# Designing a minibinder for a DUF6916 family protein

An asparagine at the very end of the target sequence lies within the binding site, between a loop bearing histidine and leucine and a set of largely hydrophobic strands. The target is a DUF6916 family protein from Pokkaliibacter, and the binder is a 92-residue minibinder.

Target sequence: MTIPVDLSIVSHEDFHKVLGNTFVVENTGIECTLTSVSARKPHPDLPRTPFSLTFTSNSKAILPQGTYHLINPDLPDLSIFIVPIKEEQTGIVYQAVFN

Starting binder: SRKERAVRRLLRLLSEDAKEAIRDLARFIAREKSDEEVEEAVDEVEENIGKRLFTGMQGLPADVLRELERRFKALVPKYIRRLRELLKKYRQ

Predicted starting complex, target first:
């Protein structure tokens, strides 16, 4: 499955369904867990409620910020821009922002 | 105009997001990067902060998105200057 999902149509509710689940970061050897889904206040000029996600990896290896294919069987394949923002004891926290 | 008002409101939203992103990145860079790596890390932030903040915004009208991107790009030097200020503070 190589056709990316239109990121303008996903919502925070789609991700709440998989909160706590593991995603494979394709071609990196890294797995991460969706550790938060944070919806923000709806904005009159945005077609979608803005939200952010955090993914926490199980490796101290730091992925450079960029777009990665994140694979979970309960979602279509997603190409998401993620940024390392924090080191934790066993891994790295990455953030994705959807406005 | 409706376009101008929408652009101004969205720019305010993005400015708050950029400030938060800069604070998070300053802490991460200060903690995780050596002195030799800092300039490359700052360059990476400068190159990518728009990609980070504009994810999924293709649902906006094209003229609104184009003007928003233009105005945000003009602010990037200010955000990078702030990043460097925070890095000096956190690395002391």

All structures and binding outcomes here come from a structure prediction model, and none is measured.

At the start, binder helix 1 runs from the target loop at H43, D45 and L46, past target N99, to the strand at V83 through E87. Helix 2 lies against target Q65 and F81, and the binder loop after it meets target F98 and N99. Each step edits the template, meaning the best binder so far.

## The ends of the helix 1 contact face

Q: Step 1 changes F to T at position 28, in helix 1. What happens?

A: The edit is predicted to weaken binding greatly. Binder F28 rests against target I62, P84, I85 and K86, whereas the variant cannot be placed reliably on the target. Threonine is probably too small and polar to cover this mostly hydrophobic patch. The template keeps F28.

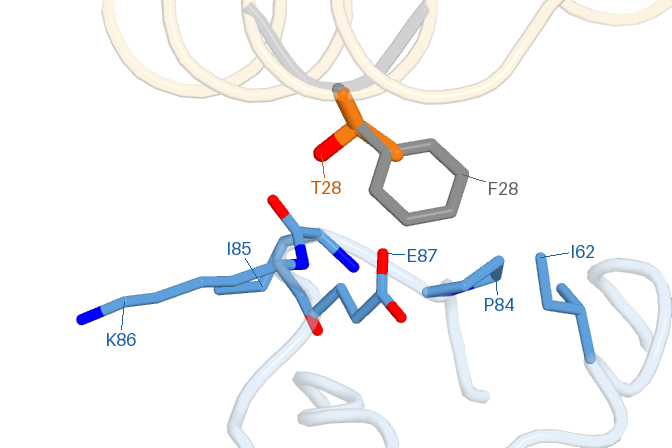
F to T at position 28, with the old side chain gray, the new one orange and target I62, P84, I85, K86 and E87 blue. Each close-up shows one of several predicted models, with close polar atoms joined by dashes; the description keeps to bonds found in a majority of the models.

Q: What follows from L to E at position 10, early in helix 1, in step 2?

A: Binding is predicted to be severely impaired. Binder L10 lies against target H43, D45 and L46, and with glutamate no dependable binding mode emerges. A negative charge beside target D45, in place of a nonpolar contact, is a plausible cause. L10 stays.

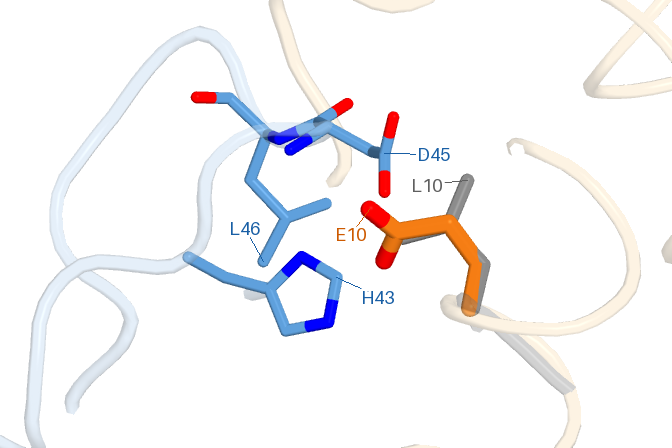
L to E at position 10, beside target H43, D45 and L46.

## The paired helices and the binder loop

Q: Step 3 combines L to M at position 13, in helix 1, with V to T at position 45, in helix 2. How does it fare?

A: The pair is predicted to strengthen binding. Binder M13 keeps leucine's contacts with target H43 and L46 and also reaches N99. Binder T45 forms a hydrogen bond with target Q65, which valine only grazed. Meanwhile, binder D24 and N48 lose their packing against target I85 and Q65, respectively. Methionine's reach or threonine's hydroxyl could explain the gain, and both edits enter the template.

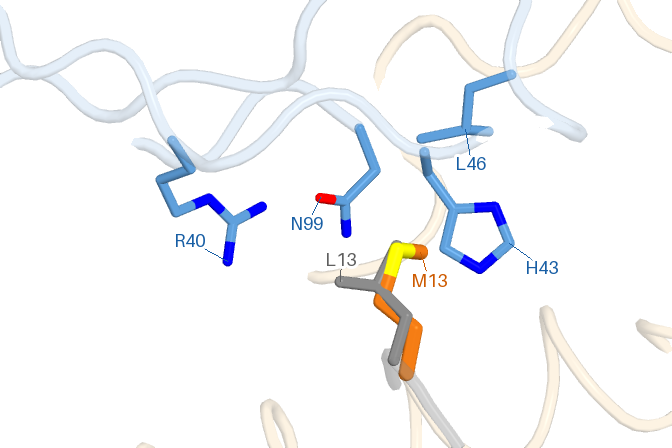
L to M at position 13, with target R40, H43, L46 and N99.

Q: In step 4, what do D to N at position 17 and R to T at position 52 do together?

A: Predicted binding is about unchanged. In helix 1, N17 retains the hydrogen bond to target N99, while the salt bridge to target R40 passes from binder D17 to E20. In helix 2, T52 still meets target F81 but gives up V83 and the hydrogen bond to Q95. Opposing effects may cancel, and neither edit is kept.

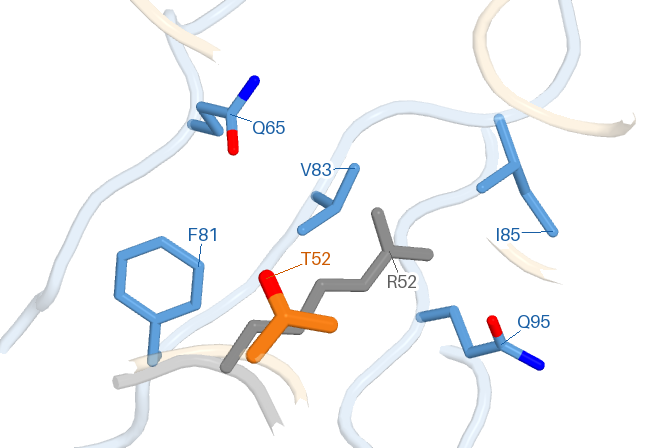
R to T at position 52, near target Q65, F81, V83, I85 and Q95.

Q: Step 5 reverses a charge in helix 2, with E to K at position 36. What results?

A: Binding is predicted to stay much the same. Neither side chain has a lasting contact with the target, which probably explains the indifference. The template retains E36.

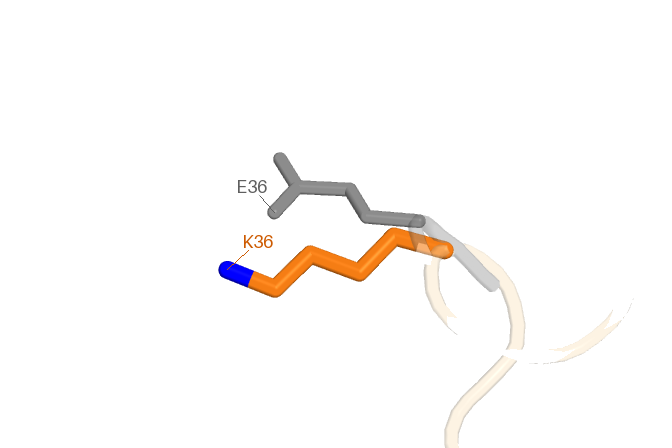
E to K at position 36, with no target residue close enough to draw.

Q: How does G to D at position 56, in the binder loop, perform in step 6?

A: It is predicted to impair binding sharply. Binder D56 preserves the backbone hydrogen bond to target R48 and adds contact with F98. However, target N99 loses its packing with binder M13, its hydrogen bond with D17 and its backbone pairing with T55. Glycine may permit a loop shape that aspartate disturbs, and it stays.

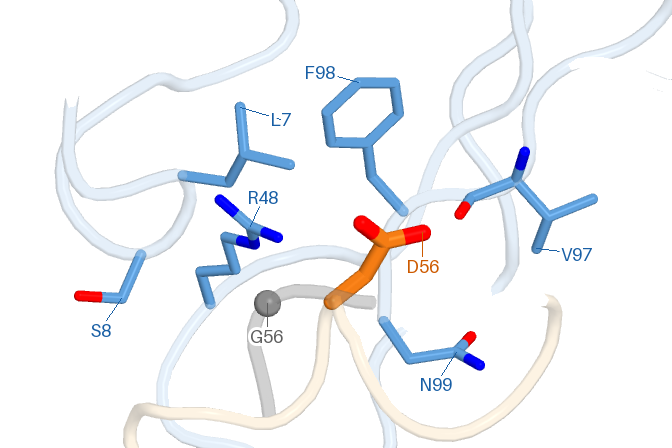
G to D at position 56, among target L7, S8, R48, F98 and N99.

Q: Step 7 makes D to Q at position 17. What is the effect?

A: This edit is predicted to improve binding. Binder Q17 keeps the hydrogen bond to target N99, and binder E20 takes over the salt bridge to target R40. Binder R9 gains a backbone hydrogen bond with target H43, while binder L60 loosens from target L46. Step 4 shows the same salt bridge exchange without a net gain, so either glutamine's extra length helps or T52 masks a benefit there. Q17 joins the template.

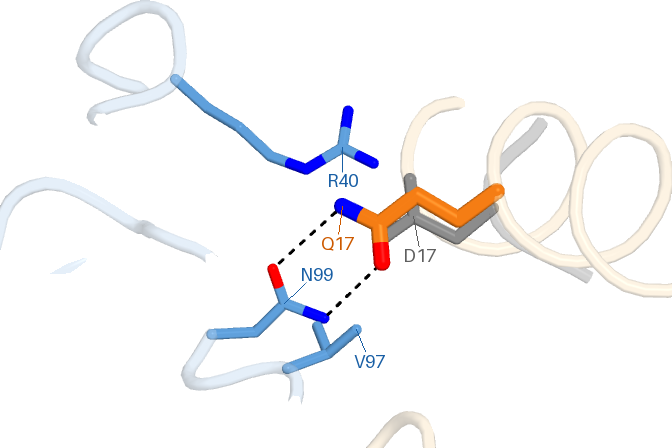
D to Q at position 17, with target R40, V97 and N99.

Q: What comes of L to W at position 25, in helix 1, plus R to Y at position 52 in step 8?

A: Predicted binding holds level. Binder W25 touches target V83 as leucine does. Binder Y52 keeps arginine's partners and adds target A96 and V97. Target Q65 gains a hydrogen bond from binder N48 but loses contact with E44. The broader aromatic coverage brings no evident advantage, and the template stands.

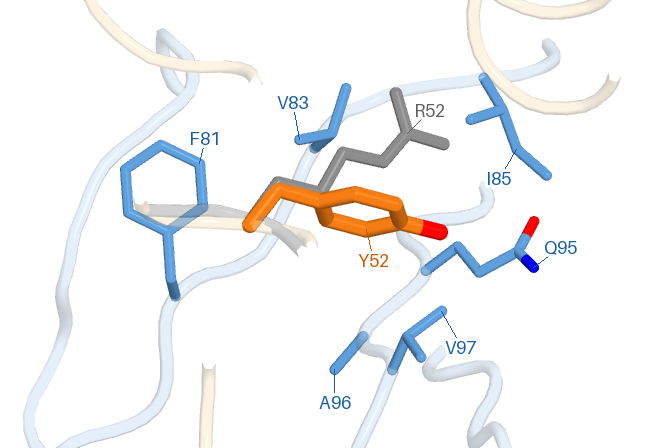
R to Y at position 52, against target F81, V83, Q95, A96 and V97.

## The surroundings of target N99 and the strand patch

Q: Step 9 tries M to T at position 13. How does binding respond?

A: It is predicted to weaken. Binder T13 touches and hydrogen bonds to target H43 but no longer reaches L46 or N99, and binder R9 loses its bond to H43. Threonine seems too short to span these target residues. M13 remains.

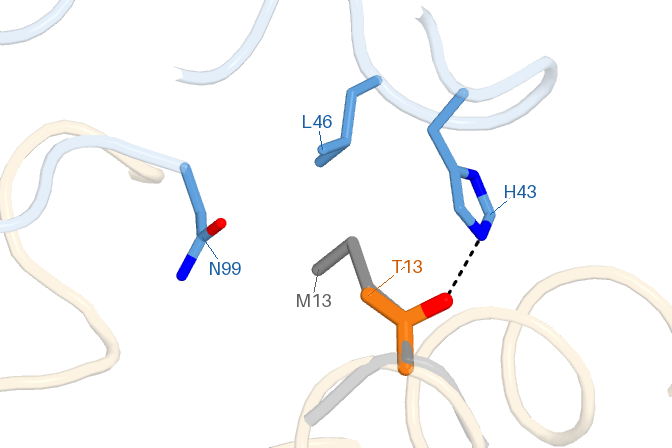
M to T at position 13, beside target H43, L46 and N99.

Q: Step 10 pairs F to G at position 28 with M to K at position 57, in the loop. What happens?

A: Together they are predicted to weaken binding drastically. No trustworthy complex forms in the model. Glycine removes the ring from the patch around target I85, and lysine puts a charge where binder M57 meets target N99. Step 1 suggests that losing the ring could suffice. Both edits are dropped.

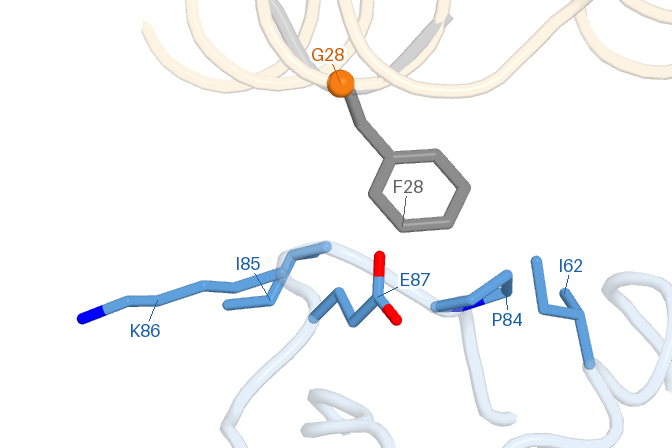
F to G at position 28, with target I62, P84, I85, K86 and E87.

Q: What of step 11, with L to R at position 53, in helix 2, and T to L at position 55, in the loop?

A: The edits are predicted to impair binding heavily. Both positions lose their backbone hydrogen bonds to target N99. Binder R53 instead engages target T67 and F81, while L55 leaves target F98 and only brushes V97 and N99. The binder shifts, shedding helix 1 contacts with target H43 and D45. Either edit could drive this movement, and neither is kept.

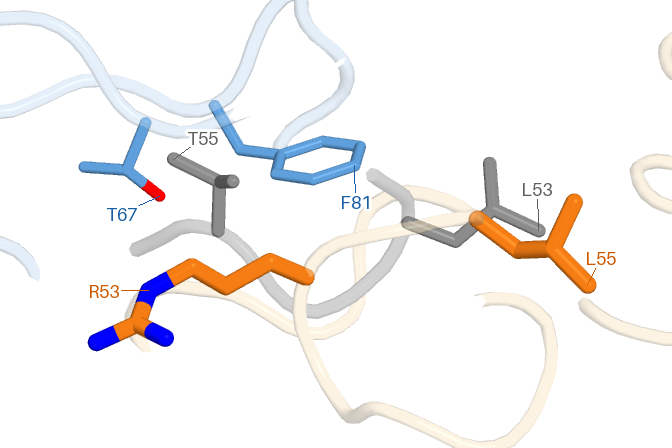
T to L at position 55 and L to R at position 53, with target T67 and F81.

Q: Step 12 makes D to N at position 24 and F to H at position 28, both in helix 1. What results?

A: Binding is predicted to weaken greatly. Position 24 loses its faint contact with target I85, and binder H28 merely skims target P84, I85 and K86. Binder L60 regains target L46, but R9 loses its bond to target H43. Histidine's smaller, more polar ring is the likelier cause, though it is not tested alone. The template is unchanged.

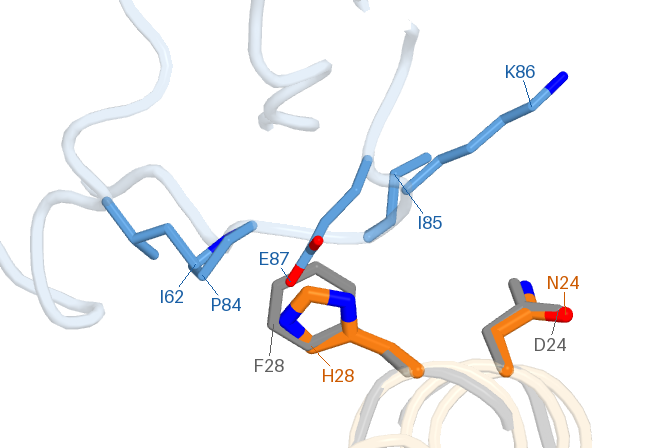
F to H at position 28 and D to N at position 24, near target I62, P84, I85 and K86.

Q: How do E to F at position 20 and F to E at position 28 fare in step 13?

A: This exchange within helix 1 is predicted to impair binding severely, leaving the binder's placement uncertain. Binder F20 cannot form a salt bridge with target R40, and E28 brings charge to the hydrophobic patch. Both may contribute, and both are discarded.

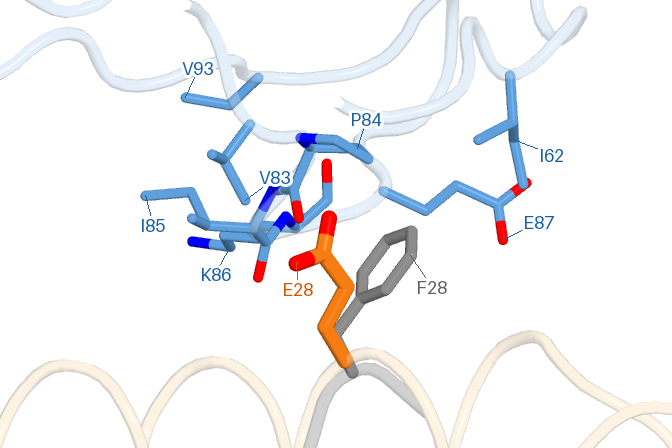
F to E at position 28, with target I62, V83, P84, I85, K86 and E87.

Q: Step 14 changes Q to N at position 58, in the loop. What follows?

A: Little change in binding is predicted. Binder Q58 only grazes target S8, and N58 is similarly loose beside target D6 and S8. Shortening an amide at the rim appears to matter little. Q58 stays.

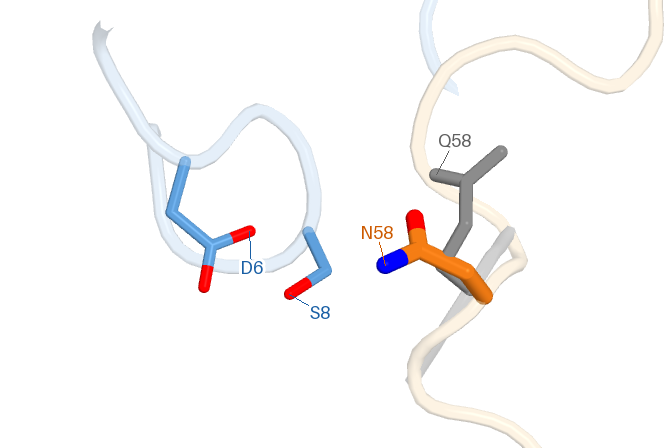
Q to N at position 58, near target D6 and S8.

Q: In step 15, what do M to Q at position 13 and Q to L at position 58 do?

A: They are predicted to weaken binding by a wide margin. Binder Q13 keeps target H43 and hydrogen bonds to N99, but loses L46. Binder L58 settles against target S8, while binder T55 loses both target F98 and its backbone pairing with N99. Polarity at position 13 or a tug on the loop could be responsible. Neither edit carries forward.

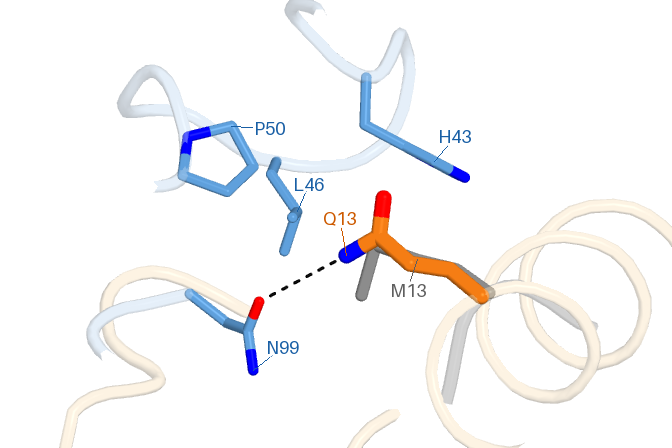
M to Q at position 13, with target H43, L46, P50 and N99.

Q: Step 16 joins M to E at position 13 with L to A at position 53. What is the outcome?

A: The pair is predicted to impair binding greatly. Binder E13 gains a salt bridge to target R40 and keeps L46, but leaves H43 and N99. Although binder A53 retains its backbone bond to target N99, T55 loses its own, and binder R9 loses its bond to target H43. The salt bridge apparently cannot offset these losses, so the template stands.

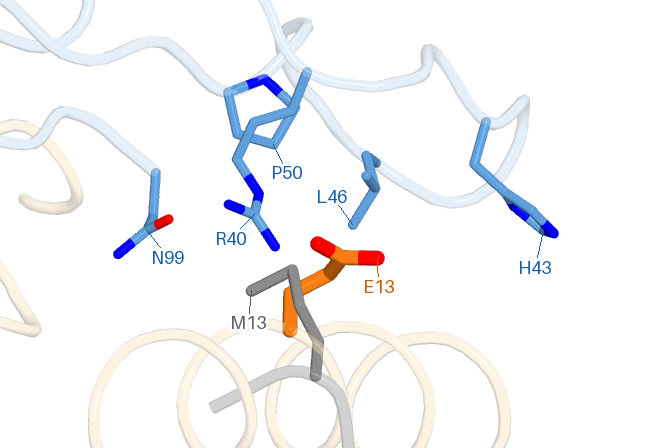
M to E at position 13, among target R40, H43, L46, P50 and N99.

## Helix 1 beside the strands

Q: What does I to V at position 22, in helix 1, do in step 17?

A: It leaves predicted binding essentially as it is. Neither residue holds a contact with the target, and the helix seems to tolerate the smaller side chain. I22 remains.

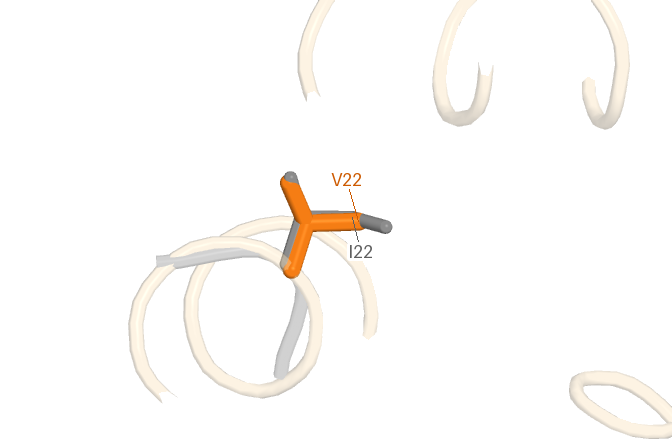
I to V at position 22, with no target residue near enough to show.

Q: Step 18 tries F to W at position 28. How does it compare?

A: Predicted binding is roughly equal. Binder W28 keeps all of phenylalanine's partners and adds target E87 and I92, while binder E32 loses contact with E87. Either large aromatic ring appears to cover the patch adequately. The template keeps F28.

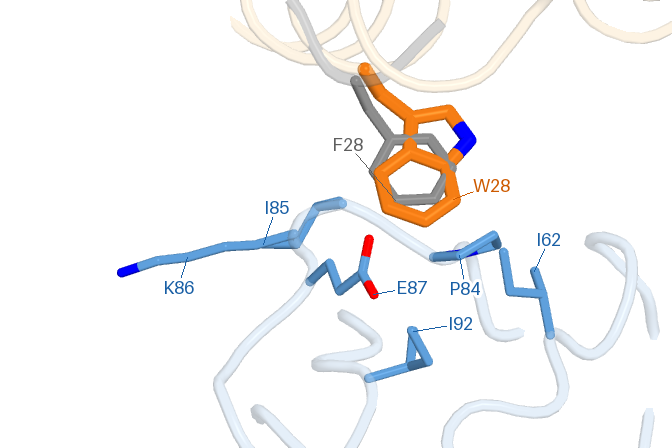
F to W at position 28, against target I62, P84, I85, K86, E87 and I92.

Q: Step 19 combines F to N at position 28 with L to E at position 60, in the loop. What happens?

A: The combination is predicted to weaken binding sharply, and no reliable arrangement is found. Asparagine offers the strand patch little nonpolar surface. Binder L60 lightly touches target D45, L46 and P47, so glutamate there might add repulsion from D45. The effects cannot be separated, and both edits are dropped.

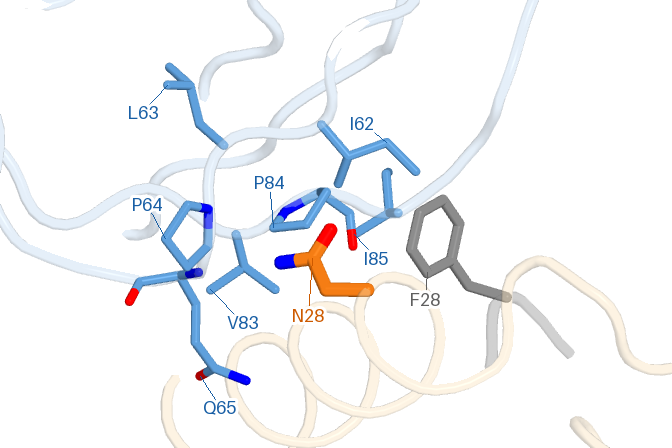
F to N at position 28, near target I62, P64, Q65, V83, P84 and I85.

## The whole interface

The best design carries L to M at position 13, D to Q at position 17 and V to T at position 45. Together, these edits are predicted to strengthen binding greatly over the start.

Final binder: SRKERAVRRLLRMLSEQAKEAIRDLARFIAREKSDEEVEEAVDETEENIGKRLFTGMQGLPADVLRELERRFKALVPKYIRRLRELLKKYRQ

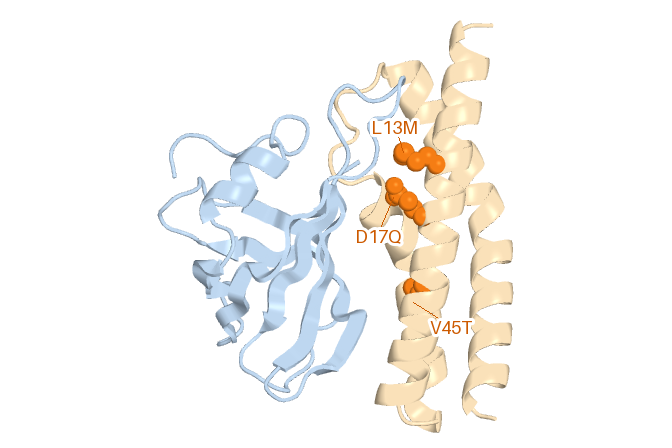
The final complex, with the target pale blue, the binder pale orange and side chains that differ from the start as orange spheres.

The predictions favor hydrophobic anchors at both ends of the helix 1 contact face. Position 28 suits phenylalanine or tryptophan against target I62, P84, I85 and K86, and every variant with a smaller or more polar residue there fares far worse. At target H43 and L46, they favor leucine at binder position 10 and a long, nonpolar methionine at position 13.

Between these anchors, the favored arrangement has binder Q17 hydrogen bonding to target N99 and binder E20 pairing with target R40. Binder position 52 appears tolerant in paired edits. The separate value of binder T45 is unknown, and its bond to target Q65 is not among the final contacts.

The predictions also favor keeping binder L53, T55 and G56, whose stretch of backbone lies against the end of the target chain. They argue against short or charged residues at the hydrophobic anchors, and against any edit that gains a side-chain contact at the cost of the backbone pairing between binder T55 and target N99.